# Reading a Mixed Surface: Antibody Recognition of a DUF4160 Domain

A protein surface that mixes greasy, aromatic and charged groups poses an awkward problem: a binder must cover the nonpolar patches without leaving charges unpaired. The target here, a DUF4160 domain-containing protein from Flavobacteriales, presents such a site. A proline-rich loop with a histidine and an arginine lies beside helices that carry acidic side chains among aromatic ones. The binder is an antibody Fv, a paired heavy-chain and light-chain variable domain.

Nothing here was measured: structures and outcomes alike were computed, each candidate being judged by its modelled complex and how well the predicted interface rated.

Target sequence: MRVLGTIPHPRFKIVAYTLENQFYVEIEAGPMKQCHKLHKEQAKNLEGIRQWLDETFLDETYQLFERMYTASQDSVKRHFKD

Starting design, heavy-chain and light-chain: VH: QVQLVQSGAEVKKPGSSVKVSCKASGGTIKNYDISWVRQAPGQGLEWMGWIAVIFGNTNYAQKFQGRVIITADESSNTAYMELNSLKSEDTAVYYCAKLFRVLDSSGRNRFSVGLDIWGQGTMVTVSS VL: DIVLTQTPLSLPVSLGDQASISCRSSQSVLNSNGYLYLHWYLQKPGQSPKLLIYKISNRASGVPDRFSGSGSGTDFTLKISRVEAEDLGVYFCSQDDWGVVYTFGAGTKLELK

The two are predicted to dock like this:
């Protein structure tokens, strides 16, 4: 798996990788990370990946990260305090 | 009903540091993004940096990179801005401000950006 | 880096006048992620700034309907249909990238003739 490039963003760290006929796009904010697989025939290149990372998708992704983190911290509180 | 209450005015010497506090009242600071903005006497507004308190990640204006540290303490419900290596040019009122977020009709968060709640400001004077 | 240029820097008015303040951005609202948002703030003497207009044309809570914002691309305008004494102060336009990185215009002082 090889780094295709990074996509600057003020809230996320975004790195795209290439392997065979797939792109792997990692999106990270704070302690949360997602990885998405995209077919090269759809996105074509880094610019296509950047278009796919639109405002609506990234808004939803940030909210998902907040919910994932809250769920994880609630579990930590249930089991690891006292 | 959220309020941001800042620490009092400070007088500092060149080369020293200042740490300004910003306490949330009527809300939980963990739920907020906090930006720090300063205003030199008779001048405009200058953004210094930001923290997403939930994750603790920050972003600083390039002008202040290496001199500014923005933190938050959930247990005291307080955000902080520390500015190091002070110069006379750093004499200003320092504001903390909270990001305005709007939910759409489905309850999904749409970033509607802008700083809706501001602290009262903290005057920092740097003089010999 | 984004530069916001406000004109005029000073706007003398009589009460009841219409007022118009311009903000020009060095970059369009389509950035690397497709979105820059423009906002307007009013700072009255001795007070903190207050949000007036967000996302070009939306009035913040409690802002009278005599305030309106418009524009697209790089050119944006704040209008006051009938200036009242409480409207005097310094108006700042601002842009941000996802509510993180903010840029402010130099301000326009709305003052009595």
């Amino acid at each position: 798996m090889r780094v295709l490039g990074t996509i600057p963003h003020p809230r996320f760290k975004i790195v795209a990788y290439t392997l065979e006929n797939q792109f792997y796009v990692e999106i990270e904010a704070g302690p949360m990370k997602q990885c998405h697989k995209l077919h090269k025939e759809q996105a074509k290149n880094l610019e296509g990946i950047r278009q796919w990372l639109d405002e609506t998708f990234l808004d939803e992704t940030y909210q998902l990260f907040e919910r994932m983190y809250t769920a994880s911290q609630d579990s930590v509180k249930r089991h690891f305090k006292d | 009903q959220v309020q941001l209450v800042q620490s009092g005015a400070e007088v500092k010497k060149p080369g020293s540091s200042v740490k300004v506090s910003c306490k949330a009242s009527g809300g939980t600071i963990k739920n907020y993004d906090i930006s720090w903005v300063r205003q030199a006497p008779g001048q405009g507004l200058e953004w210094m940096g930001w923290i997403a308190v939930i994750f603790g990640n920050t972003n600083y204006a390039q002008k202040f990179q290496g001199r500014v540290i923005i933190t938050a303490d959930e247990s005291s419900n307080t955000a902080y801005m520390e500015l190091n290596s002070l110069k006379s040019e750093d004499t200003a009122v320092y504001y903390c401000a909270k990001l305005f977020r709007v939910l759409d009709s489905s309850g999904r968060n749409r970033f509607s950006v802008g700083l809706d709640i501001w602290g009262q400001g903290t005057m920092v004077t740097v003089s010999s | 880096d984004i530069v916001l240029t406000q004109t005029p820097l000073s706007l003398p008015v009589s009460l009841g006048d219409q007022a118009s303040i311009s903000c020009r951005s060095s970059q369009s609202v389509l950035n690397s992620n497709g979105y820059l948002y423009l906002h307007w703030y009013l700072q009255k003497p001795g007070q903190s700034p207050k949000l007036l207009i967000y996302k070009i044309s939306n009035r913040a809570s409690g802002v009278p309907d005599r305030f309106s914002g418009s524009g697209s691309g790089t050119d944006f305008t704040l209008k006051i249909s009938r200036v009242e004494a409480e409207d005097l102060g310094v108006y700042f336009c601002s842009q941000d990238d996802w509510g993180v990185v903010y840029t402010f215009g130099a301000g326009t002082k709305l003052e009595l003739k």

Residues are numbered sequentially along each chain as shown. In the starting model, heavy-chain I54 and F55 covered the target helix around Y62, E66 and Y69, while heavy-chain F111 lay against R11 and Y62. Heavy-chain D33 and R101 formed salt bridges with target R11 and E66. Light-chain W98 reached across H9, P10, R11, E55, L58 and D59, and light-chain Y37 hydrogen-bonded to E55.

## The heavy-chain loops over the helix

The first candidate carried heavy-chain I54E, in CDR-H2, and N109E, in CDR-H3. Predicted binding was greatly reduced, and the working design stayed as it was. I54 had rested against target E66 and Y69, and N109 had made a backbone hydrogen bond to Q63; neither glutamate was placed reliably. A likely reason is repulsion between the new negative charge at 54 and target E66.

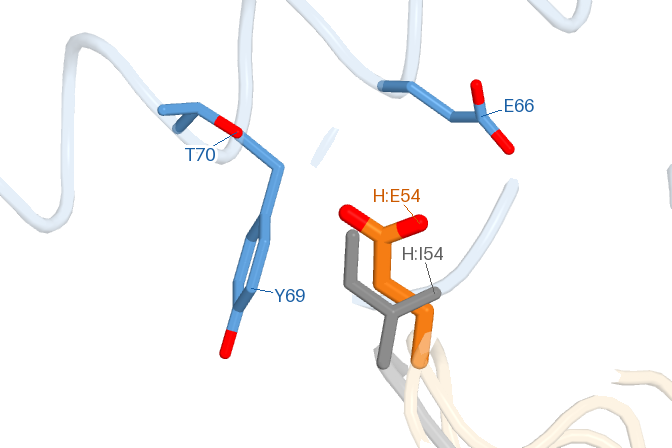
Heavy-chain I54E near target E66, Y69 and T70, with the old side chain gray, the new one orange and the target residues blue. The close-ups each come from a single predicted structure, whose polar contacts are dashed; the discussion ignores those that don't recur across predictions.

The next candidate combined heavy-chain F55H with light-chain W98N, in CDR-L3. It was a far poorer predicted binder and was not kept. F55 had covered target A29, G30, P31, Y62, F65, E66 and Y69; W98 had spanned the proline loop and helix. Neither replacement had a dependable modelled position. Both are smaller and more polar, which probably suits these broad contacts less well.

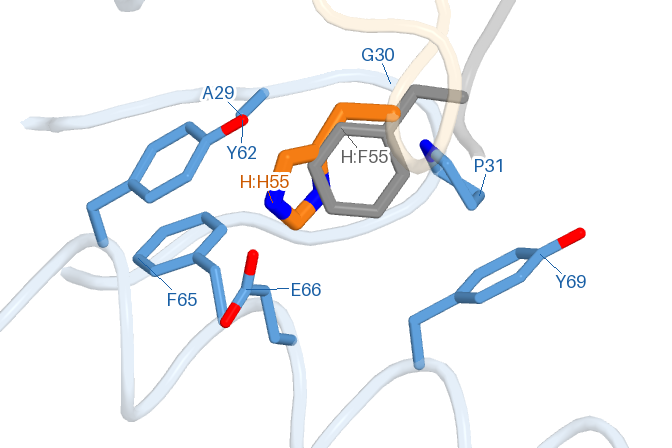
Heavy-chain F55H near target A29, G30, P31, Y62, F65, E66 and Y69.

## The light-chain edge and the CDR-H3 tip

Light-chain S32T, in CDR-L1, was then paired with light-chain G99E, in CDR-L3. The pair was predicted to be severely harmful, and the working design was retained. S32 had only grazed target P8 and R50, and G99 only R11. The new residues could not be placed with confidence, so the contacts do not explain the size of the loss; a glutamate near R11 might even have seemed favorable.

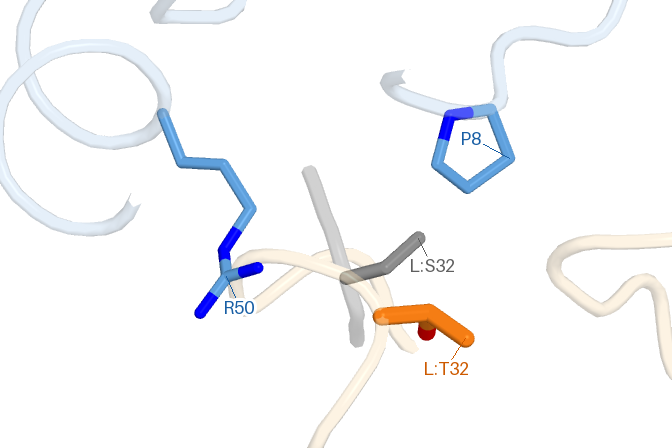
Light-chain S32T near target P8 and R50.

Two CDR-H3 substitutions followed, heavy-chain R110S and F111L. Predicted binding was essentially unchanged, and the pair was not carried forward. L111 still lay against target R11 and Y62, as F111 had. At 110, light contact with T56, D59 and Q63 became light contact with E55 and D59. Leucine is still a sizable nonpolar side chain, which may be why the change at 111 was tolerated.

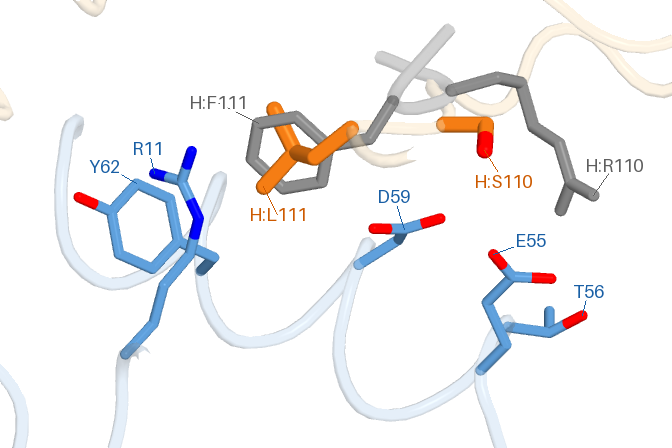
Heavy-chain F111L and R110S near target R11, E55, T56, D59 and Y62.

## Bulk and charge beside the helix

Another candidate brought together heavy-chain I54W and, in CDR-H3, G107S. It was predicted to weaken binding, so the working design stood. W54 reached F65 as well as E66 and Y69, but neighboring F55 lost its contact with E66. G107's faint touch on Q63 also disappeared. The large indole may have crowded F55, though the pairing leaves the cause open.

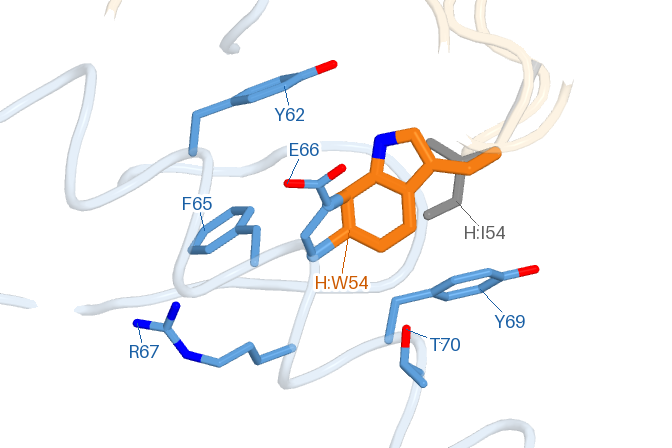
Heavy-chain I54W near target Y62, F65, E66, R67, Y69 and T70.

Heavy-chain R101N and N109Y, both in CDR-H3, were tried next. The result was a poorer predicted binder, and neither was kept. R101 had held a salt bridge with target E66; N101 had no steady contact. N109's backbone hydrogen bond to Q63 gave way to Y109's glancing contact with D59 and Q63. Losing a positive charge opposite E66 is a plausible contributor.

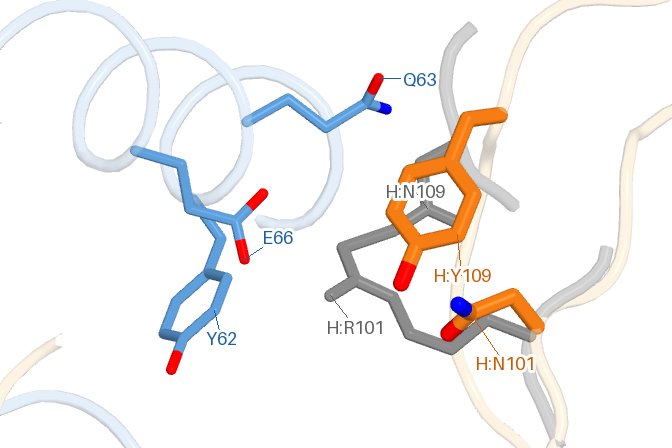
Heavy-chain N109Y and R101N near target Y62, Q63 and E66.

## Aromatic positions on both chains

Heavy-chain F111A was combined with light-chain G99T. Predicted binding fell sharply, and the working design did not change. F111 had covered target R11 and Y62, while G99 had merely brushed R11. The model settled on no reliable position for either new residue. Alanine is probably too small to replace the nonpolar surface at 111.

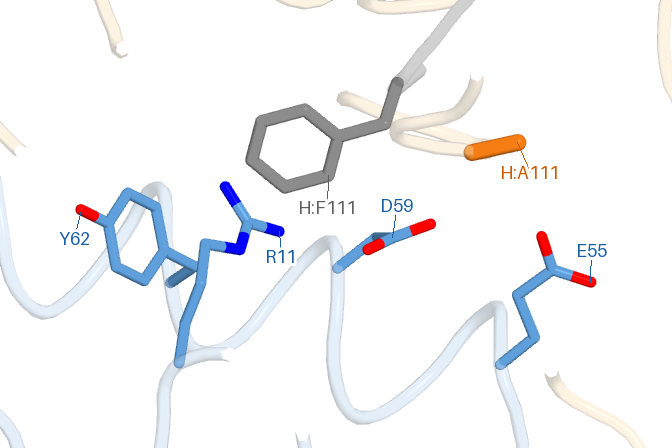
Heavy-chain F111A near target R11, E55, D59 and Y62.

On the light-chain, N33I in CDR-L1 joined W98T in CDR-L3. This candidate was predicted to be harmful and was set aside. I33 gained contact with target E55, but T98 kept only H9 and the backbone hydrogen bond to R11. Elsewhere, heavy-chain R110 gained a hydrogen bond to Q63 and N109 lost one. Threonine's smaller size likely accounts for the lost reach at 98.

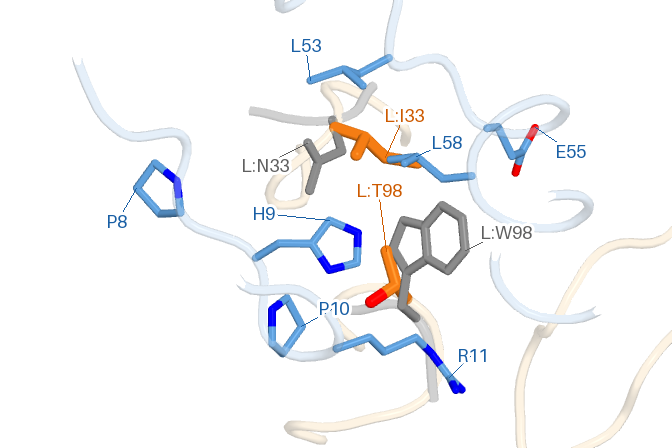
Light-chain W98T and N33I near target P8, H9, P10, R11, L53, E55 and L58.

Heavy-chain F55Y and F111V came together in the following candidate. It proved a much poorer predicted binder, leaving the working design in place. The original phenylalanines had contacted target P31, Y62, F65 and Y69 from position 55, and R11 and Y62 from position 111. Neither replacement was confidently positioned. Valine's smaller nonpolar surface may have been part of the problem.

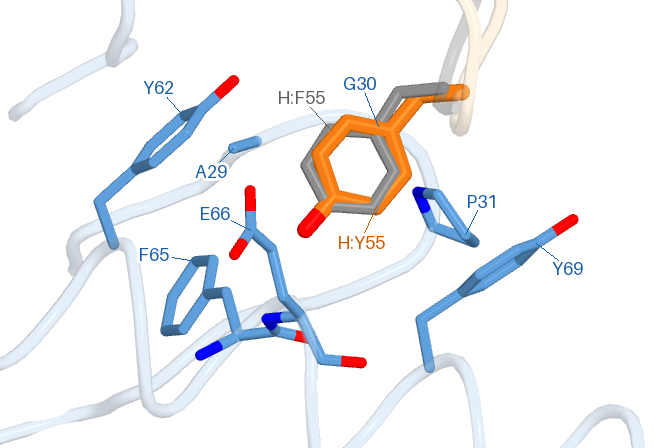
Heavy-chain F55Y, tried with F111V, near target A29, G30, P31, Y62, F65, E66 and Y69.

Heavy-chain F55Y appeared again, now with light-chain W98K. Predicted binding was once more greatly reduced, and the candidate was dropped. Again the model gave neither new side chain a trustworthy place. Lysine lacks tryptophan's aromatic surface and would bring positive charge near target R11, a probable disadvantage. Tyrosine at 55 still had not been tested alone.

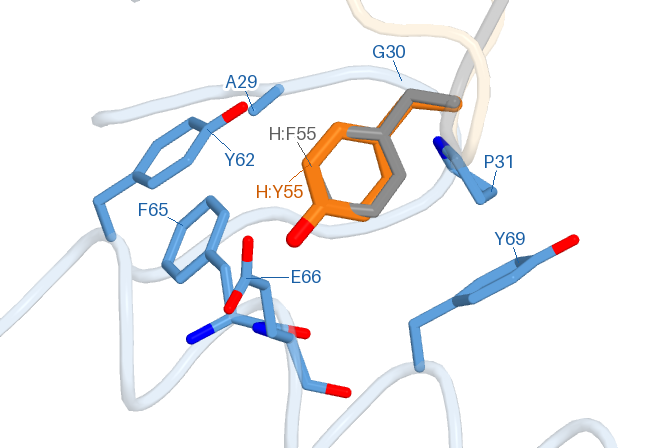
Heavy-chain F55Y, tried with light-chain W98K, near target A29, G30, P31, Y62, F65, E66 and Y69.

## Loop margins and the E55 contact

Heavy-chain L99A, in CDR-H3, was paired with light-chain V101I, in CDR-L3. Predicted binding was about the same, and the working design was left alone. A99 lost a faint touch on target R11, I101 settled against P10, and heavy-chain N109 lost its backbone hydrogen bond to Q63. The original side chains made so little contact that a small net effect seems reasonable.

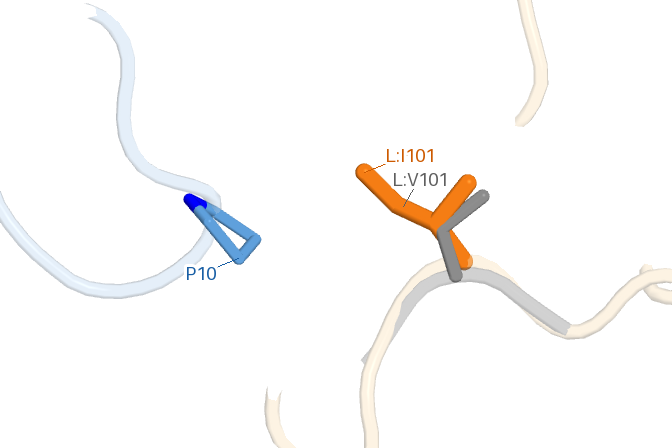
Light-chain V101I near target P10.

The next pair was heavy-chain I54Y and light-chain Y37R, the latter in CDR-L1. It was predicted to weaken binding severely, and the working design persisted. I54 had touched target E66 and Y69; Y37 had both hydrogen-bonded to E55 and rested against it. Neither new side chain was modelled with confidence. Tyrosine's greater size and polarity may fit poorly at 54, but the effects cannot be separated.

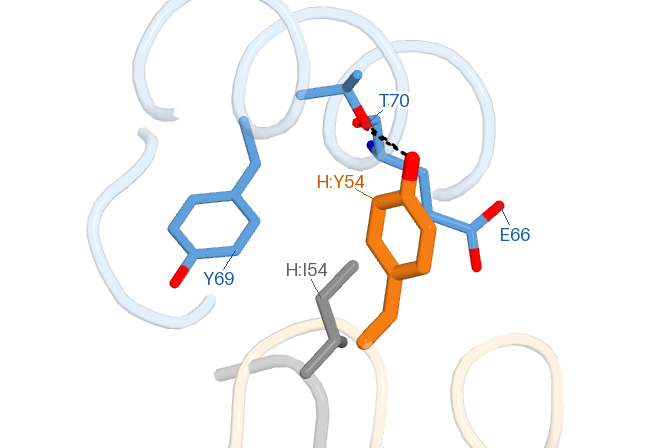
Heavy-chain I54Y near target E66, Y69 and T70.

## The nonpolar heavy-chain face

Heavy-chain F55L and N109I were then introduced together. Predicted binding was improved, and both became part of the working design. L55 gave up A29 and G30 but kept P31, Y62, F65, E66 and Y69. I109 traded the backbone hydrogen bond to Q63 for side-chain contact with it. Heavy-chain N57 gained hydrogen bonds to Y62 and the backbone of R11, while I54 lost Y69. Leucine probably succeeds at 55 by remaining nonpolar, though neither substitution can claim the gain.

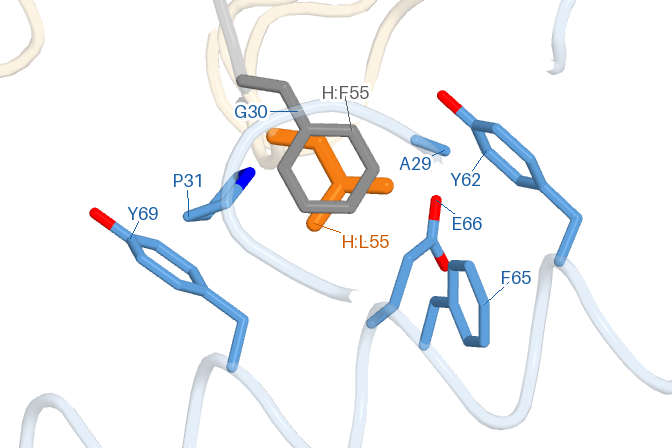
Heavy-chain F55L near target A29, G30, P31, Y62, F65, E66 and Y69.

Building on that design, a candidate added heavy-chain I54L and F111L. It was a better predicted binder, and both substitutions were carried forward. L54 touched Y69 as well as E66, and L111 kept the contacts F111 then had with R11, D59 and Y62. Heavy-chain R110 gained a hydrogen bond to T56, although N57 lost its bond to Y62 and light-chain W98 lost contact with R11 and D59. Leucine's flexible nonpolar chain may suit both places; the separate contributions are unknown.

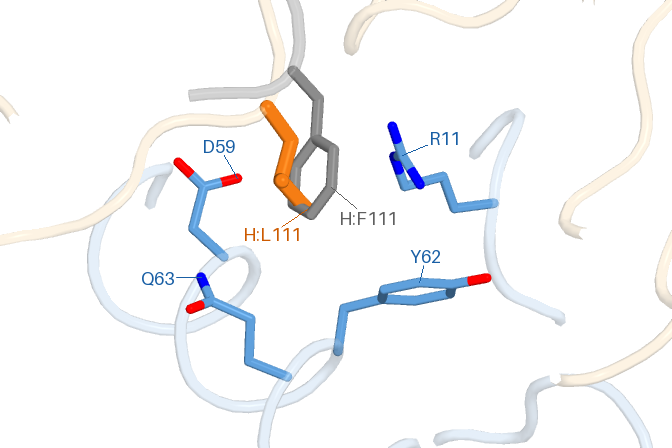
Heavy-chain F111L near target R11, D59, Y62 and Q63.

## The light-chain grip on the loop and helix

Light-chain D97Y and W98A, neighbors in CDR-L3, were substituted next. Predicted binding was reduced, and the working design remained. Y97 still met target P10, as D97 had. A98 kept the backbone hydrogen bond to R11 but lost the one to H9, along with contacts to H9, E55 and L58. Heavy-chain R108 and R110 also lost T56. Alanine's small size plausibly explains the loss around 98.

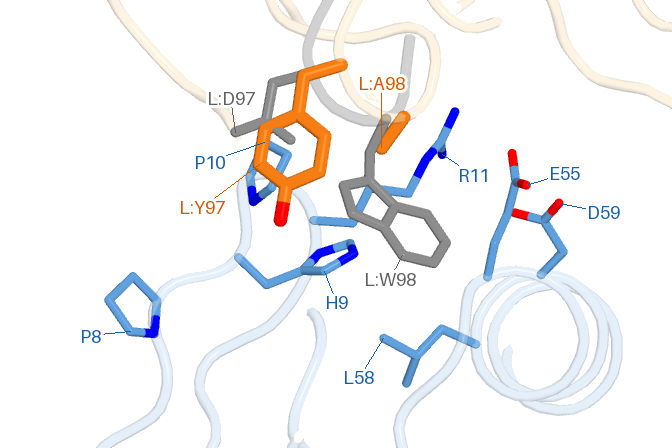
Light-chain W98A and D97Y near target P8, H9, P10, R11, E55, L58 and D59.

Heavy-chain S112N, in CDR-H3, then accompanied light-chain G99W. The combination was predicted to be strongly harmful and was rejected. N112 exchanged a faint touch on target E55 for one on R11. W99 gained broad contact with H9, R11, F12, L58, D59 and Y62, yet W98 lost its hydrogen bonds to H9 and R11 and its contact with L58. The bulky newcomer may have displaced its neighbor.

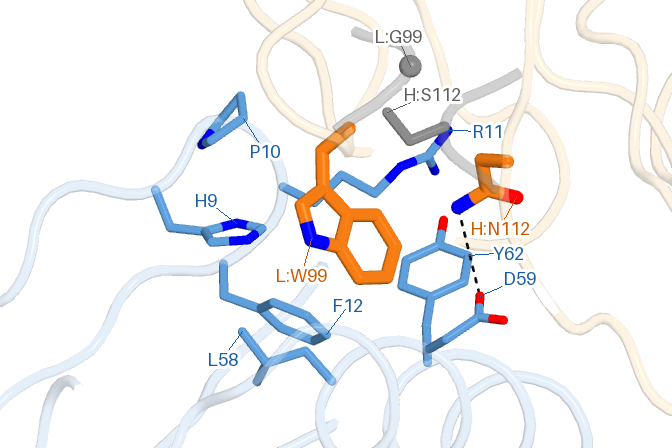
Light-chain G99W and heavy-chain S112N near target H9, P10, R11, F12, L58, D59 and Y62.

Two CDR-L1 substitutions, light-chain N33V and Y37R, were made together. The candidate was a far poorer predicted binder, so neither was adopted. V33 lost N33's contact with target D54 and only skimmed L53, E55 and L58. R37 did form a salt bridge with E55, but heavy-chain R108 and R110 lost T56. The new charge pairing evidently did not compensate, and the contacts do not fully show why.

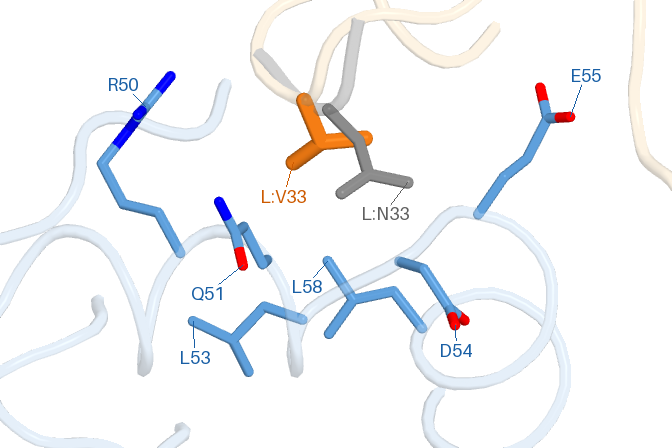
Light-chain N33V near target R50, Q51, L53, D54, E55 and L58.

## The heavy-chain arginine beside T56

Heavy-chain T28S, in CDR-H1, was combined with R110S, in CDR-H3. Predicted binding dropped steeply, and the working design was unchanged. Position 28 had no steady target contact before or after. R110 had hydrogen-bonded to target T56 and formed a salt bridge with D59; S110 only grazed D59. Losing that charge pairing is the likelier cause. In the starting design, where R110 had made only slight contact, R110S with F111L had been harmless.

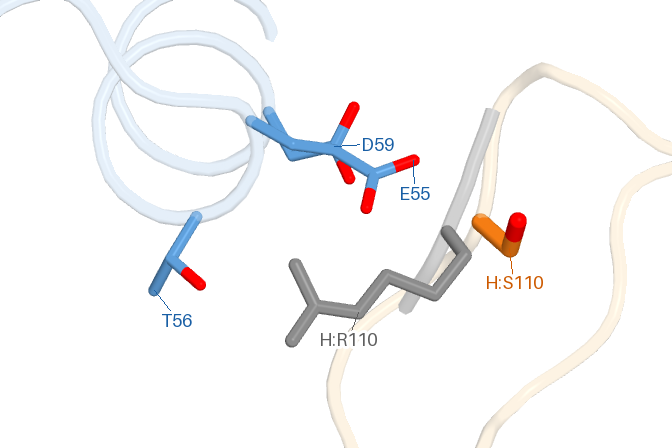
Heavy-chain R110S near target E55, T56 and D59.

The best design overall was therefore the one carrying heavy-chain F55L, N109I, I54L and F111L, with a far stronger predicted interface than the start.

Final design, heavy-chain and light-chain: VH: QVQLVQSGAEVKKPGSSVKVSCKASGGTIKNYDISWVRQAPGQGLEWMGWIAVLLGNTNYAQKFQGRVIITADESSNTAYMELNSLKSEDTAVYYCAKLFRVLDSSGRIRLSVGLDIWGQGTMVTVSS VL: DIVLTQTPLSLPVSLGDQASISCRSSQSVLNSNGYLYLHWYLQKPGQSPKLLIYKISNRASGVPDRFSGSGSGTDFTLKISRVEAEDLGVYFCSQDDWGVVYTFGAGTKLELK

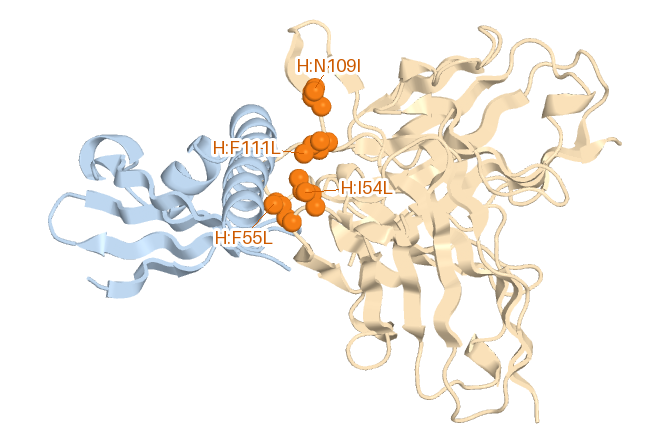
The whole final complex, with the target pale blue, the binder pale orange and the side chains that differ from the start shown as orange spheres.

## What this site asks of a binder

The predictions favor a nonpolar heavy-chain face over the helix. Leucine is favored at 54, 55 and 111, and isoleucine at 109, though these arrived in pairs. Glutamate, tryptophan and tyrosine fared poorly at 54, as did histidine and tyrosine at 55, alanine and valine at 111, and glutamate and tyrosine at 109, always with a companion substitution.

Around that face, the predictions favor positive charge opposite the target's acids: heavy-chain R101 facing E66, and R110 facing D59 and T56. The value of R110 appears to depend on the surrounding design.

On the light-chain, they favor keeping W98 against H9, P10, E55 and L58; asparagine, threonine, lysine and alanine all accompanied losses. Y37 is best kept beside E55, since arginine failed twice in company. G99 is best left small, as glutamate, threonine and tryptophan all coincided with large losses. Heavy-chain 99 and light-chain 101 look more permissive. The main things to avoid are negative charge near E66, shrunken side chains at heavy-chain 111 or light-chain 98, and added contacts that cost an established neighbor its own.